On the tRNA threonylcarbamoyladenosine biosynthesis protein TsaE, a strand near the N-terminus runs beside a helix, with a second strand and a loop from the C-terminal end close by. This surface, a mix of exposed backbone, charged groups and hydrophobic side chains, is covered here by a 125-residue nanobody.

The target sequence: MGDAEVIEVATPEAMEALGGSVARMLRAGDVLVLSGDLGAGKTTFTRGLGEALGVRGPVTSPTFVLARTHPNLGDGPALVHVDAYRLDSALELDDLDIDFARSVVVVEWGEGLIEALAESYLAVRIDRPHGAAPVLGSSASEGEEPIEPRSVTVRRVGPRWL

The starting nanobody: EVQLLESGGGEVQPGGSLRLSCAASGFTFNHYAMSWYRQAPGKQREWVSTIGALESTYYAESVKGRFTISRDNAKNTLYLQMSSLRAEDTAVYYCAKLKSIPPPEYAENAEPDYWGQGTLVTVKP

Predicted complex (target, then binder):
Amino acid sequence: MGDAEVIEVATPEAMEALGGSVARMLRAGDVLVLSGDLGAGKTTFTRGLGEALGVRGPVTSPTFVLARTHPNLGDGPALVHVDAYRLDSALELDDLDIDFARSVVVVEWGEGLIEALAESYLAVRIDRPHGAAPVLGSSASEGEEPIEPRSVTVRRVGPRWL
Amino acid sequence: EVQLLESGGGEVQPGGSLRLSCAASGFTFNHYAMSWYRQAPGKQREWVSTIGALESTYYAESVKGRFTISRDNAKNTLYLQMSSLRAEDTAVYYCAKLKSIPPPEYAENAEPDYWGQGTLVTVKP
């Protein structure tokens, strides 16, 4: 079974860099399942990933659509960014007619669905660590929240990653 | 076949710096965690530092703040930047490929499956 690596990420720039590092492991046909709460850094991670793949920007959340395709500016794979939170089954994901063979596919909230369609994938979870009780509105300047590090877990699943 | 070739060792004064390199071939470098170990004369080989495939880093307490592990996945090369060197850092330094990416709490207990031949670092009195 594949191992998991945990990376502590202190800044948005580091999250983008991590996305780029993960992108350099990927090739056409690869699938990445991306999890994390709203505001955890999923779009920042995916932007870094897309930039490193060489795709046409801007990479934005597909929150109001099921999938976005970002063509490669060169000969590399396209990035297909899917929001599976709104999908009930693997058949609905299959119905999107995604060109997996020529694409890197990032599926937000795809756990439980992607296993029917992909033997191998990377599972990336971005967590906002909560150690002690939250500090409510105490020290930040107006309208700003304290910067918190993220913990990113990258798990490799299936024979592609062995 | 897996090959690991260390370089960059040599003699240095206390307080000095050296940068070790390890050229890797025969495996998909960016999929594996890599480590540095060292062995002083008459002592057991000891863990120095580990870097994950995605650049998570871990250090033995004796080298924290003085040594920096890094990797260049485009060049299949592992590095160890050593600063503030001391006489007790004198050792043969070995590059190691790990079998798997260890959890953070097990970084020093990782299981190397391939080793380099080593490069000698001598810190003169």
């Amino acid at each position: 079974m594949g191992d998991a690596e945990v990376i502590e990420v202190a800044t948005p720039e580091a999250m983008e860099a991590l996305g780029g590092s993960v992108a350099r492991m990927l090739r056409a046909g690869d699938v990445l399942v991306l999890s994390g709460d709203l505001g955890a850094g999923k779009t920042t991670f995916t932007r870094g990933l897309g930039e490193a793949l060489g795709v046409r920007g801007p990479v934005t959340s597909p929150t109001f659509v099921l999938a976005r395709t970002h063509p490669n500016l060169g000969d590399g794979p396209a990035l297909v960014h899917v929001d599976a939170y709104r999908l009930d089954s693997a058949l609905e994901l299959d119905d999107l007619d995604i060109d997996f063979a020529r694409s890197v596919v990032v599926v937000e909230w795809g756990e439980g669905l992607i296993e029917a369609l992909a033997e191998s994938y990377l599972a990336v979870r971005i967590d906002r660590p909560h150690g002690a009780a939250p500090v409510l509105g105490s020290s930040a300047s107006e309208g700003e929240e304290p910067i918190e590090p993220r913990s990113v877990t990258v798990r490799r699943v299936g024979p592609r990653w062995l | 076949e897996v090959q690991l070739l260390e370089s960059g060792g040599g003699e240095v004064q206390p307080g000095g710096s050296l940068r070790l390199s390890c050229a890797a071939s025969g495996f998909t470098f960016n999929h594996y965690a890599m480590s540095w170990y060292r062995q002083a004369p008459g002592k057991q080989r000891e863990w120095v530092s580990t870097i994950g495939a995605l650049e998570s880093t871990y250090y033995a307490e004796s080298v924290k703040g003085r040594f920096t592990i890094s990797r260049d996945n485009a060049k299949n090369t592992l590095y160890l930047q050593m600063s503030s060197l001391r006489a007790e850092d004198t050792a043969v330094y070995y590059c190691a490929k790990l079998k798997s990416i260890p959890p953070p709490e097990y970084a020093e207990n990782a299981e190397p499956d391939y080793w380099g031949q080593g490069t000698l670092v001598t810190v003169k009195p």

All structures and outcomes here are computed, not measured. Each step tests a replacement against the baseline, the best design so far. Numbering runs sequentially along each chain and follows no antibody scheme.

## Step 1: Methionine at 100

What does S100M mean for binding? Predicted binding is essentially unaltered. The nanobody's Ser100, in CDR3, only grazes the target's Asp3, and methionine does the same. The longer, greasier side chain finds nothing more to hold, so serine stays.

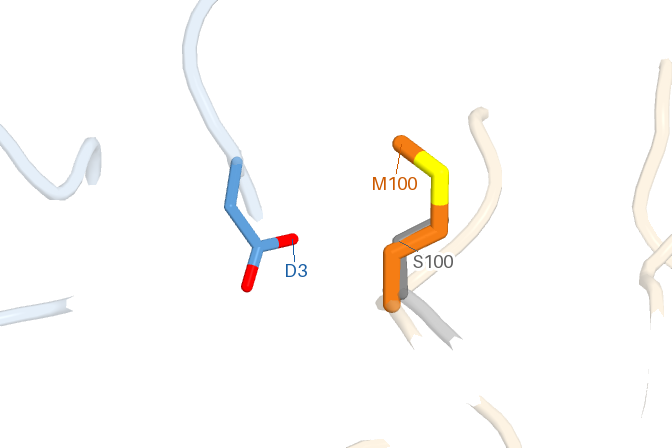
S100M beside target Asp3, with the old side chain in gray, the new one in orange and target residues in blue. In every panel, a dashed line is a polar contact in that particular model; only those that persist from model to model count as bonds in the text.

## Step 2: Arginine at 56

Does S56R compromise recognition of TsaE? Yes, severely, according to the prediction. Ser56 in CDR2 rests against the target's Glu5 and hydrogen bonds to it through both backbone and side chain. With arginine, the nanobody cannot be placed reliably. A positive charge near glutamate sounds attractive, but a side chain this long probably cannot reproduce serine's close fit.

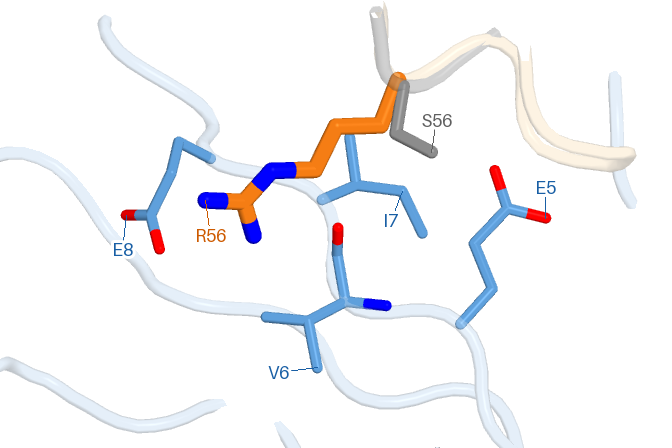
S56R laid onto the baseline pose, with target Glu5, Val6, Ile7 and Glu8.

## Step 3: Aspartate at 101

Does I101D make the nanobody bind better? No, it is predicted to bind far worse. Ile101 in CDR3 lies against the target's Asp3 and Glu5 and makes a backbone hydrogen bond to Asp3. The variant has no dependable binding position, plausibly because aspartate gives up that packing and brings a negative charge between two acidic residues.

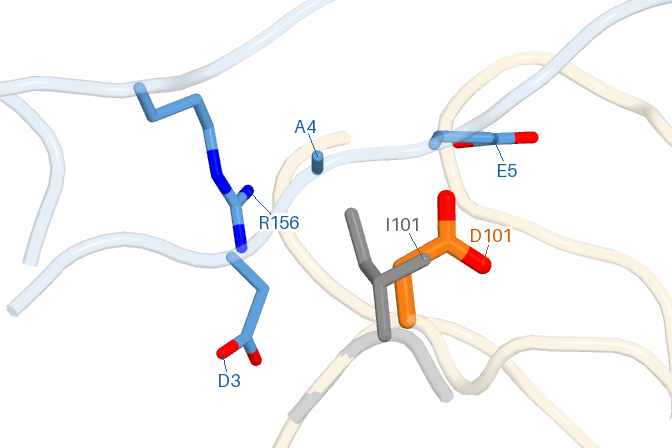
I101D laid onto the baseline pose, with target Asp3, Ala4, Glu5 and Arg156.

## Step 4: Valine at 56

What should we expect S56V to do to binding strength? Probably weaken it greatly, as the modelled complex becomes uncertain. Valine is much smaller than arginine, but it has no hydroxyl to offer the target's Glu5, and its branching may crowd the neighboring backbone. The baseline keeps Ser56.

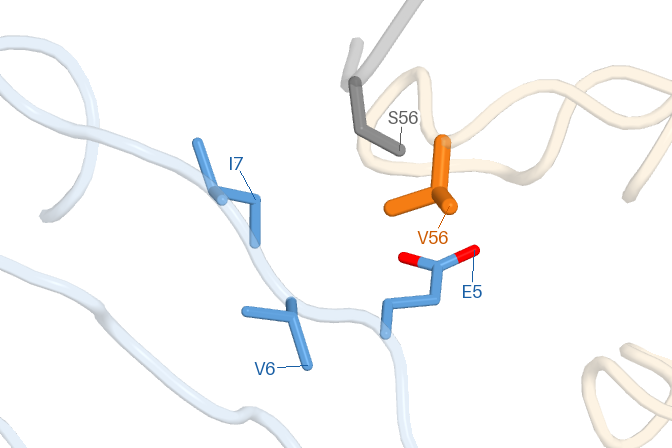
S56V beside target Glu5, Val6 and Ile7.

## Step 5: Tryptophan at 31

Is binding preserved with H31W? Yes, it is predicted to stay about the same. His31 in CDR1 leans on the target's Trp161 and makes a backbone hydrogen bond to Arg156. Tryptophan keeps that bond but rests on the target's Met25 and Arg160 instead, while the nanobody's Leu54 picks up contact with target Leu18. The rearrangement brings no net benefit and is not carried forward.

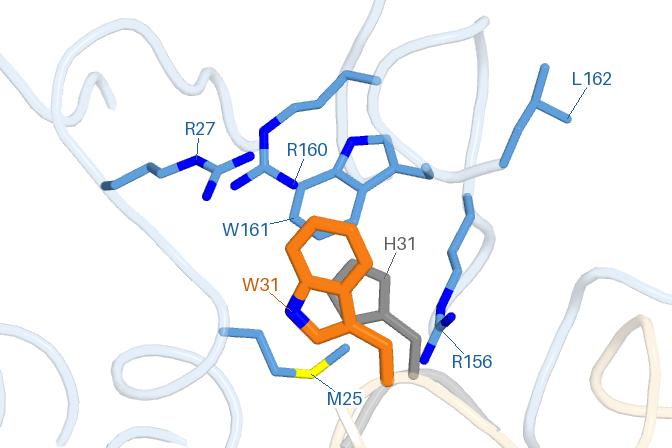
H31W among target residues including Met25, Arg156, Arg160 and Trp161.

## Step 6: Aspartate at 56

Is S56D worth pursuing? No, its predicted binding is far worse, and no convincing complex emerges. Aspartate is small and polar, but it cannot ordinarily donate a side-chain hydrogen bond to the target's Glu5 as serine does, and the two negative charges likely repel.

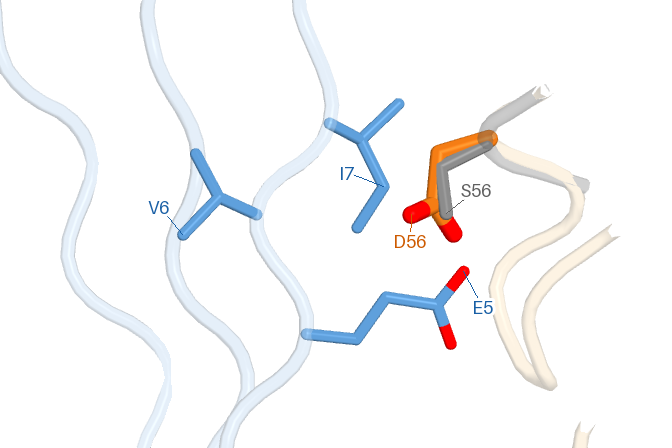
S56D laid onto the baseline pose, with target Glu5, Val6 and Ile7.

## Step 7: Tyrosine at 31

What is the consequence of H31Y? Predicted binding is enhanced, and this variant becomes the baseline. Like histidine, tyrosine makes the backbone hydrogen bond to the target's Arg156. It also settles against Met25 and hydrogen bonds to both the Met25 backbone and Arg160.

The nanobody's Leu54 again gains contact with target Leu18. Tryptophan produced that contact and the Met25 packing without improving anything, so the new hydrogen bonds are the likelier explanation. A ring tipped with a hydroxyl can serve nonpolar and polar neighbors at once.

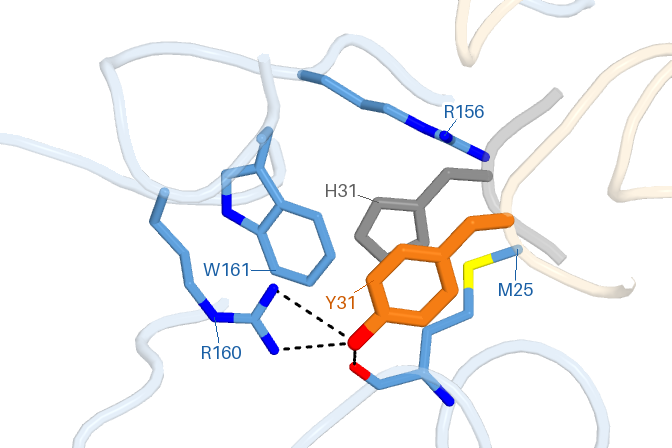
H31Y with target Met25, Arg156, Arg160 and Trp161.

## Step 8: Threonine at 103

Does P103T impair recognition? No, recognition is predicted to improve, and Thr103 joins Tyr31 in the baseline. Pro103 in CDR3 only brushes the target's Gly2, whereas threonine sits against Ala4. Removing a rigid proline may let the loop settle closer to the N-terminal strand.

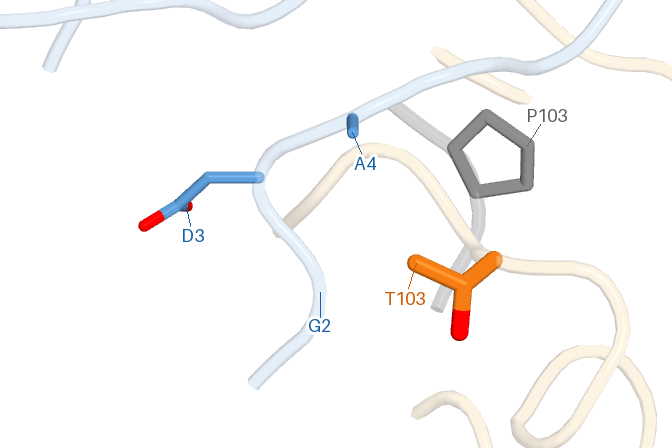
P103T with the previous nanobody laid onto the new pose, beside target Gly2, Asp3 and Ala4.

## Step 9: Histidine at 52

Does G52H give a better binder? No, computed binding drops sharply. Gly52 in CDR2 has only marginal contact with the target's Glu5, yet histidine leaves the nanobody without a trustworthy placement. Glycine directly precedes the residues that hydrogen bond to Glu5, so its small size or backbone freedom may be what lets them line up.

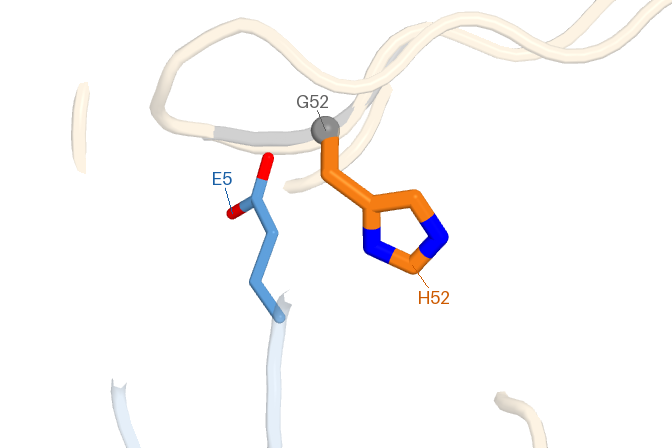
G52H laid onto the baseline pose, next to target Glu5.

## Step 10: Phenylalanine at 54

What would L54F be expected to do to binding? Probably weaken it. Leu54 in CDR2 makes a backbone hydrogen bond to the target's Glu5 and nestles among Glu5, Ile7, Leu18, Ser21, Val22, Met25 and Val154. Phenylalanine keeps all the same partners, so the contacts do not explain the loss. Its larger, flat ring may simply fit this mostly hydrophobic pocket less well.

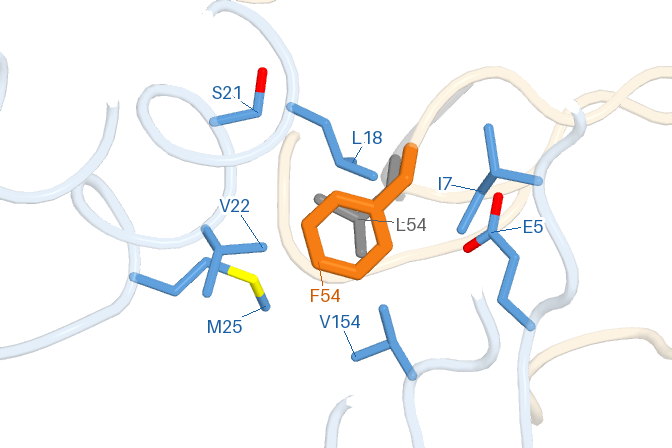
L54F among target Glu5, Ile7, Leu18, Ser21, Val22, Met25 and Val154.

## Step 11: Aspartate at 31

Does binding hold up with Y31D? No, the prediction is that it falls. The backbone hydrogen bond to the target's Arg156 survives, but tyrosine's packing against Met25 and its hydrogen bonds to Met25 and Arg160 disappear. Despite the arginines nearby, aspartate forms no salt bridge, perhaps because it is too short.

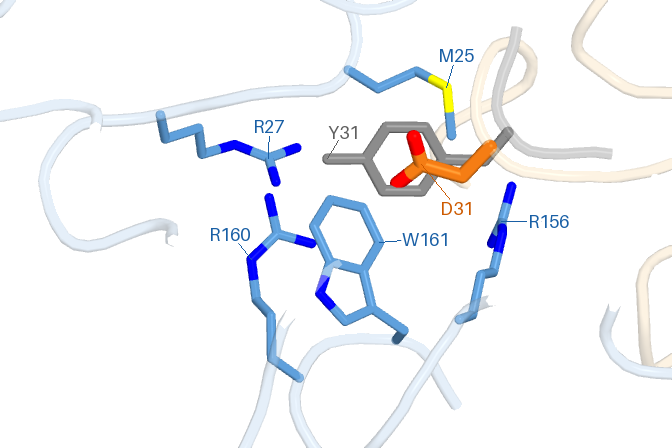
Y31D with target Met25, Arg27, Arg156, Arg160 and Trp161.

## Step 12: Arginine at 103

Is T103R worth taking further? No, it is predicted to bind much worse. Threonine fits against the target's Ala4, while the arginine complex is too uncertain to read contacts from. The extra bulk may be hard to accommodate so close to the strand, even with the target's acidic Asp3 next door.

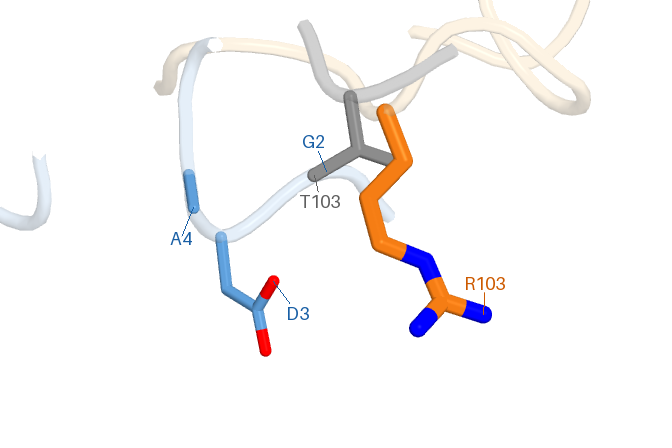
T103R beside target Gly2, Asp3 and Ala4.

## Step 13: Serine at 31

How does Y31S affect binding? Predicted binding is greatly reduced. Serine retains only the backbone hydrogen bond to the target's Arg156. It has a hydroxyl, but apparently needs tyrosine's ring to carry that group out to Met25 and Arg160. The contacts do not show why serine fares worse than aspartate.

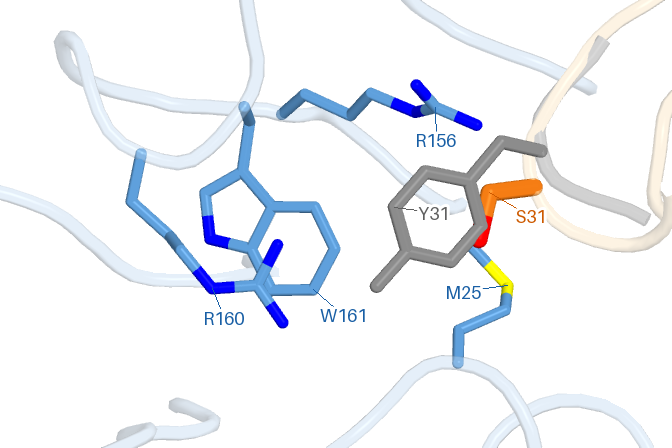
Y31S with target Met25, Arg156, Arg160 and Trp161.

## Step 14: Asparagine at 106

Does Y106N compromise recognition? No, modelled recognition improves, and Asn106 enters the baseline. Neither tyrosine nor asparagine at this CDR3 position touches the target consistently, so the contacts offer no explanation. An indirect effect on the loop's shape is one possibility.

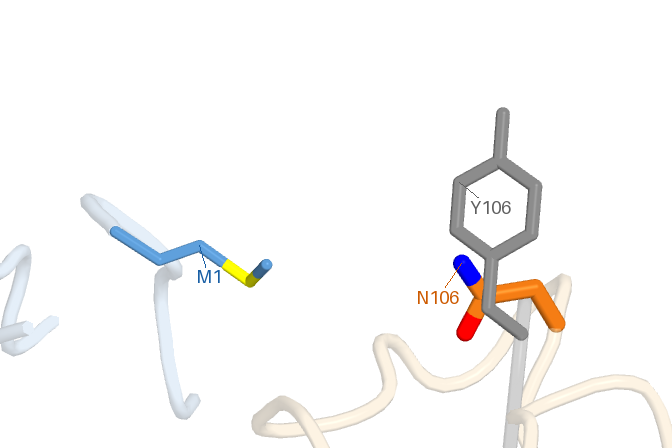
Y106N shown with target Met1.

## Step 15: Aspartate at 31 again

With Asn106 in place, does Y31D improve binding? No, it is again predicted to bind worse. In this baseline, Tyr31 lies against the target's Trp161 as well as Met25, and still hydrogen bonds to Met25 and Arg160. Aspartate loses all of this, keeping just the backbone bond to Arg156, so tyrosine stays.

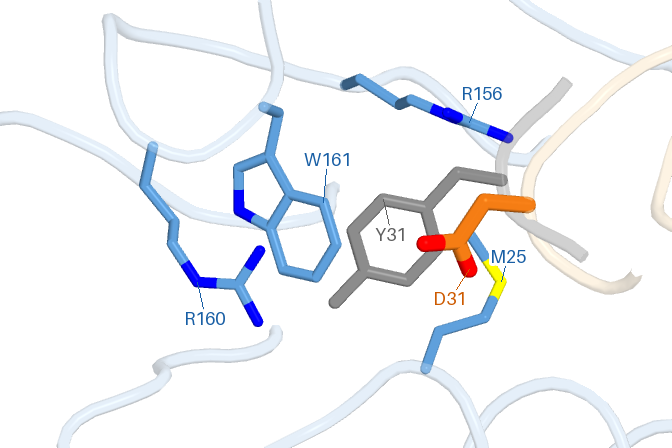
Y31D in the Asn106 background, with target Met25, Arg156, Arg160 and Trp161.

## Step 16: Lysine at 100

What might S100K do to binding strength? It is expected to strengthen it, and the replacement is kept. Ser100 skims the target's Met1 and Asp3, while lysine makes no lasting contact that would account for the gain. Since methionine made no difference here in an earlier background, length alone seems insufficient. A longer-range attraction to the acidic N-terminal strand is plausible but unproven.

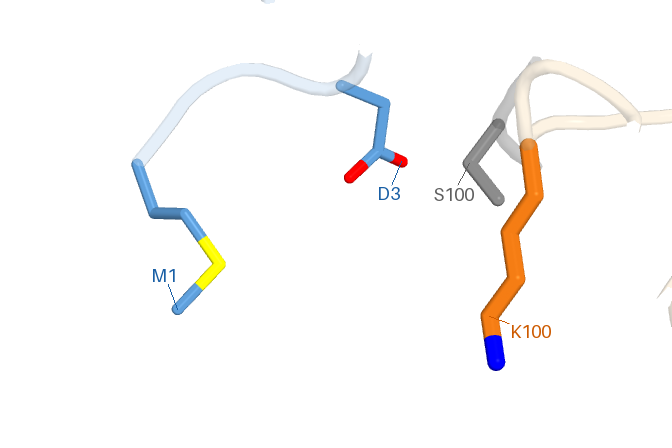
S100K with target Met1 and Asp3.

## The resulting design

The best design of the series combines H31Y/S100K/P103T/Y106N. Its complex is confidently modelled, and its predicted binding is far better than the starting nanobody's.

Its sequence: EVQLLESGGGEVQPGGSLRLSCAASGFTFNYYAMSWYRQAPGKQREWVSTIGALESTYYAESVKGRFTISRDNAKNTLYLQMSSLRAEDTAVYYCAKLKKIPTPENAENAEPDYWGQGTLVTVKP

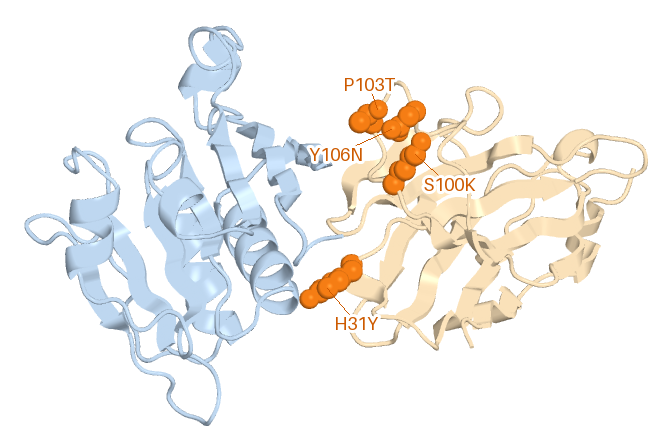
The whole final complex, with TsaE in pale blue, the nanobody in pale orange and the side chains that differ from the start as orange spheres.

## What TsaE wants from a binder

The predictions favor a CDR2 that lies closely along the target's N-terminal strand, with Ala53, Leu54, Glu55 and Ser56 all making backbone hydrogen bonds to target Glu5. They prefer glycine at 52, leucine at 54 for the hydrophobic pocket, and serine's small hydroxyl at 56.

In CDR1, they favor tyrosine at 31, which packs against the target's Met25 and Trp161 and hydrogen bonds to Met25, Arg156 and Arg160. Beside it, the nanobody's Asn30 bonds to the backbone of target Arg24. In CDR3, Ile101 supplies nonpolar packing against the target's Asp3, Ala4, Glu5 and Arg156. Lys100, Thr103 and Asn106 are also preferred, although none is a steady contact in the final complex.

The predictions argue against histidine at 52, phenylalanine at 54, charged or nonpolar substitutes at 56, short polar side chains at 31, aspartate at 101 and arginine at 103. Near this acidic strand, positive charge is favored at the peripheral position 100, but where the loops press against the target, fit appears to matter more than opposite charge.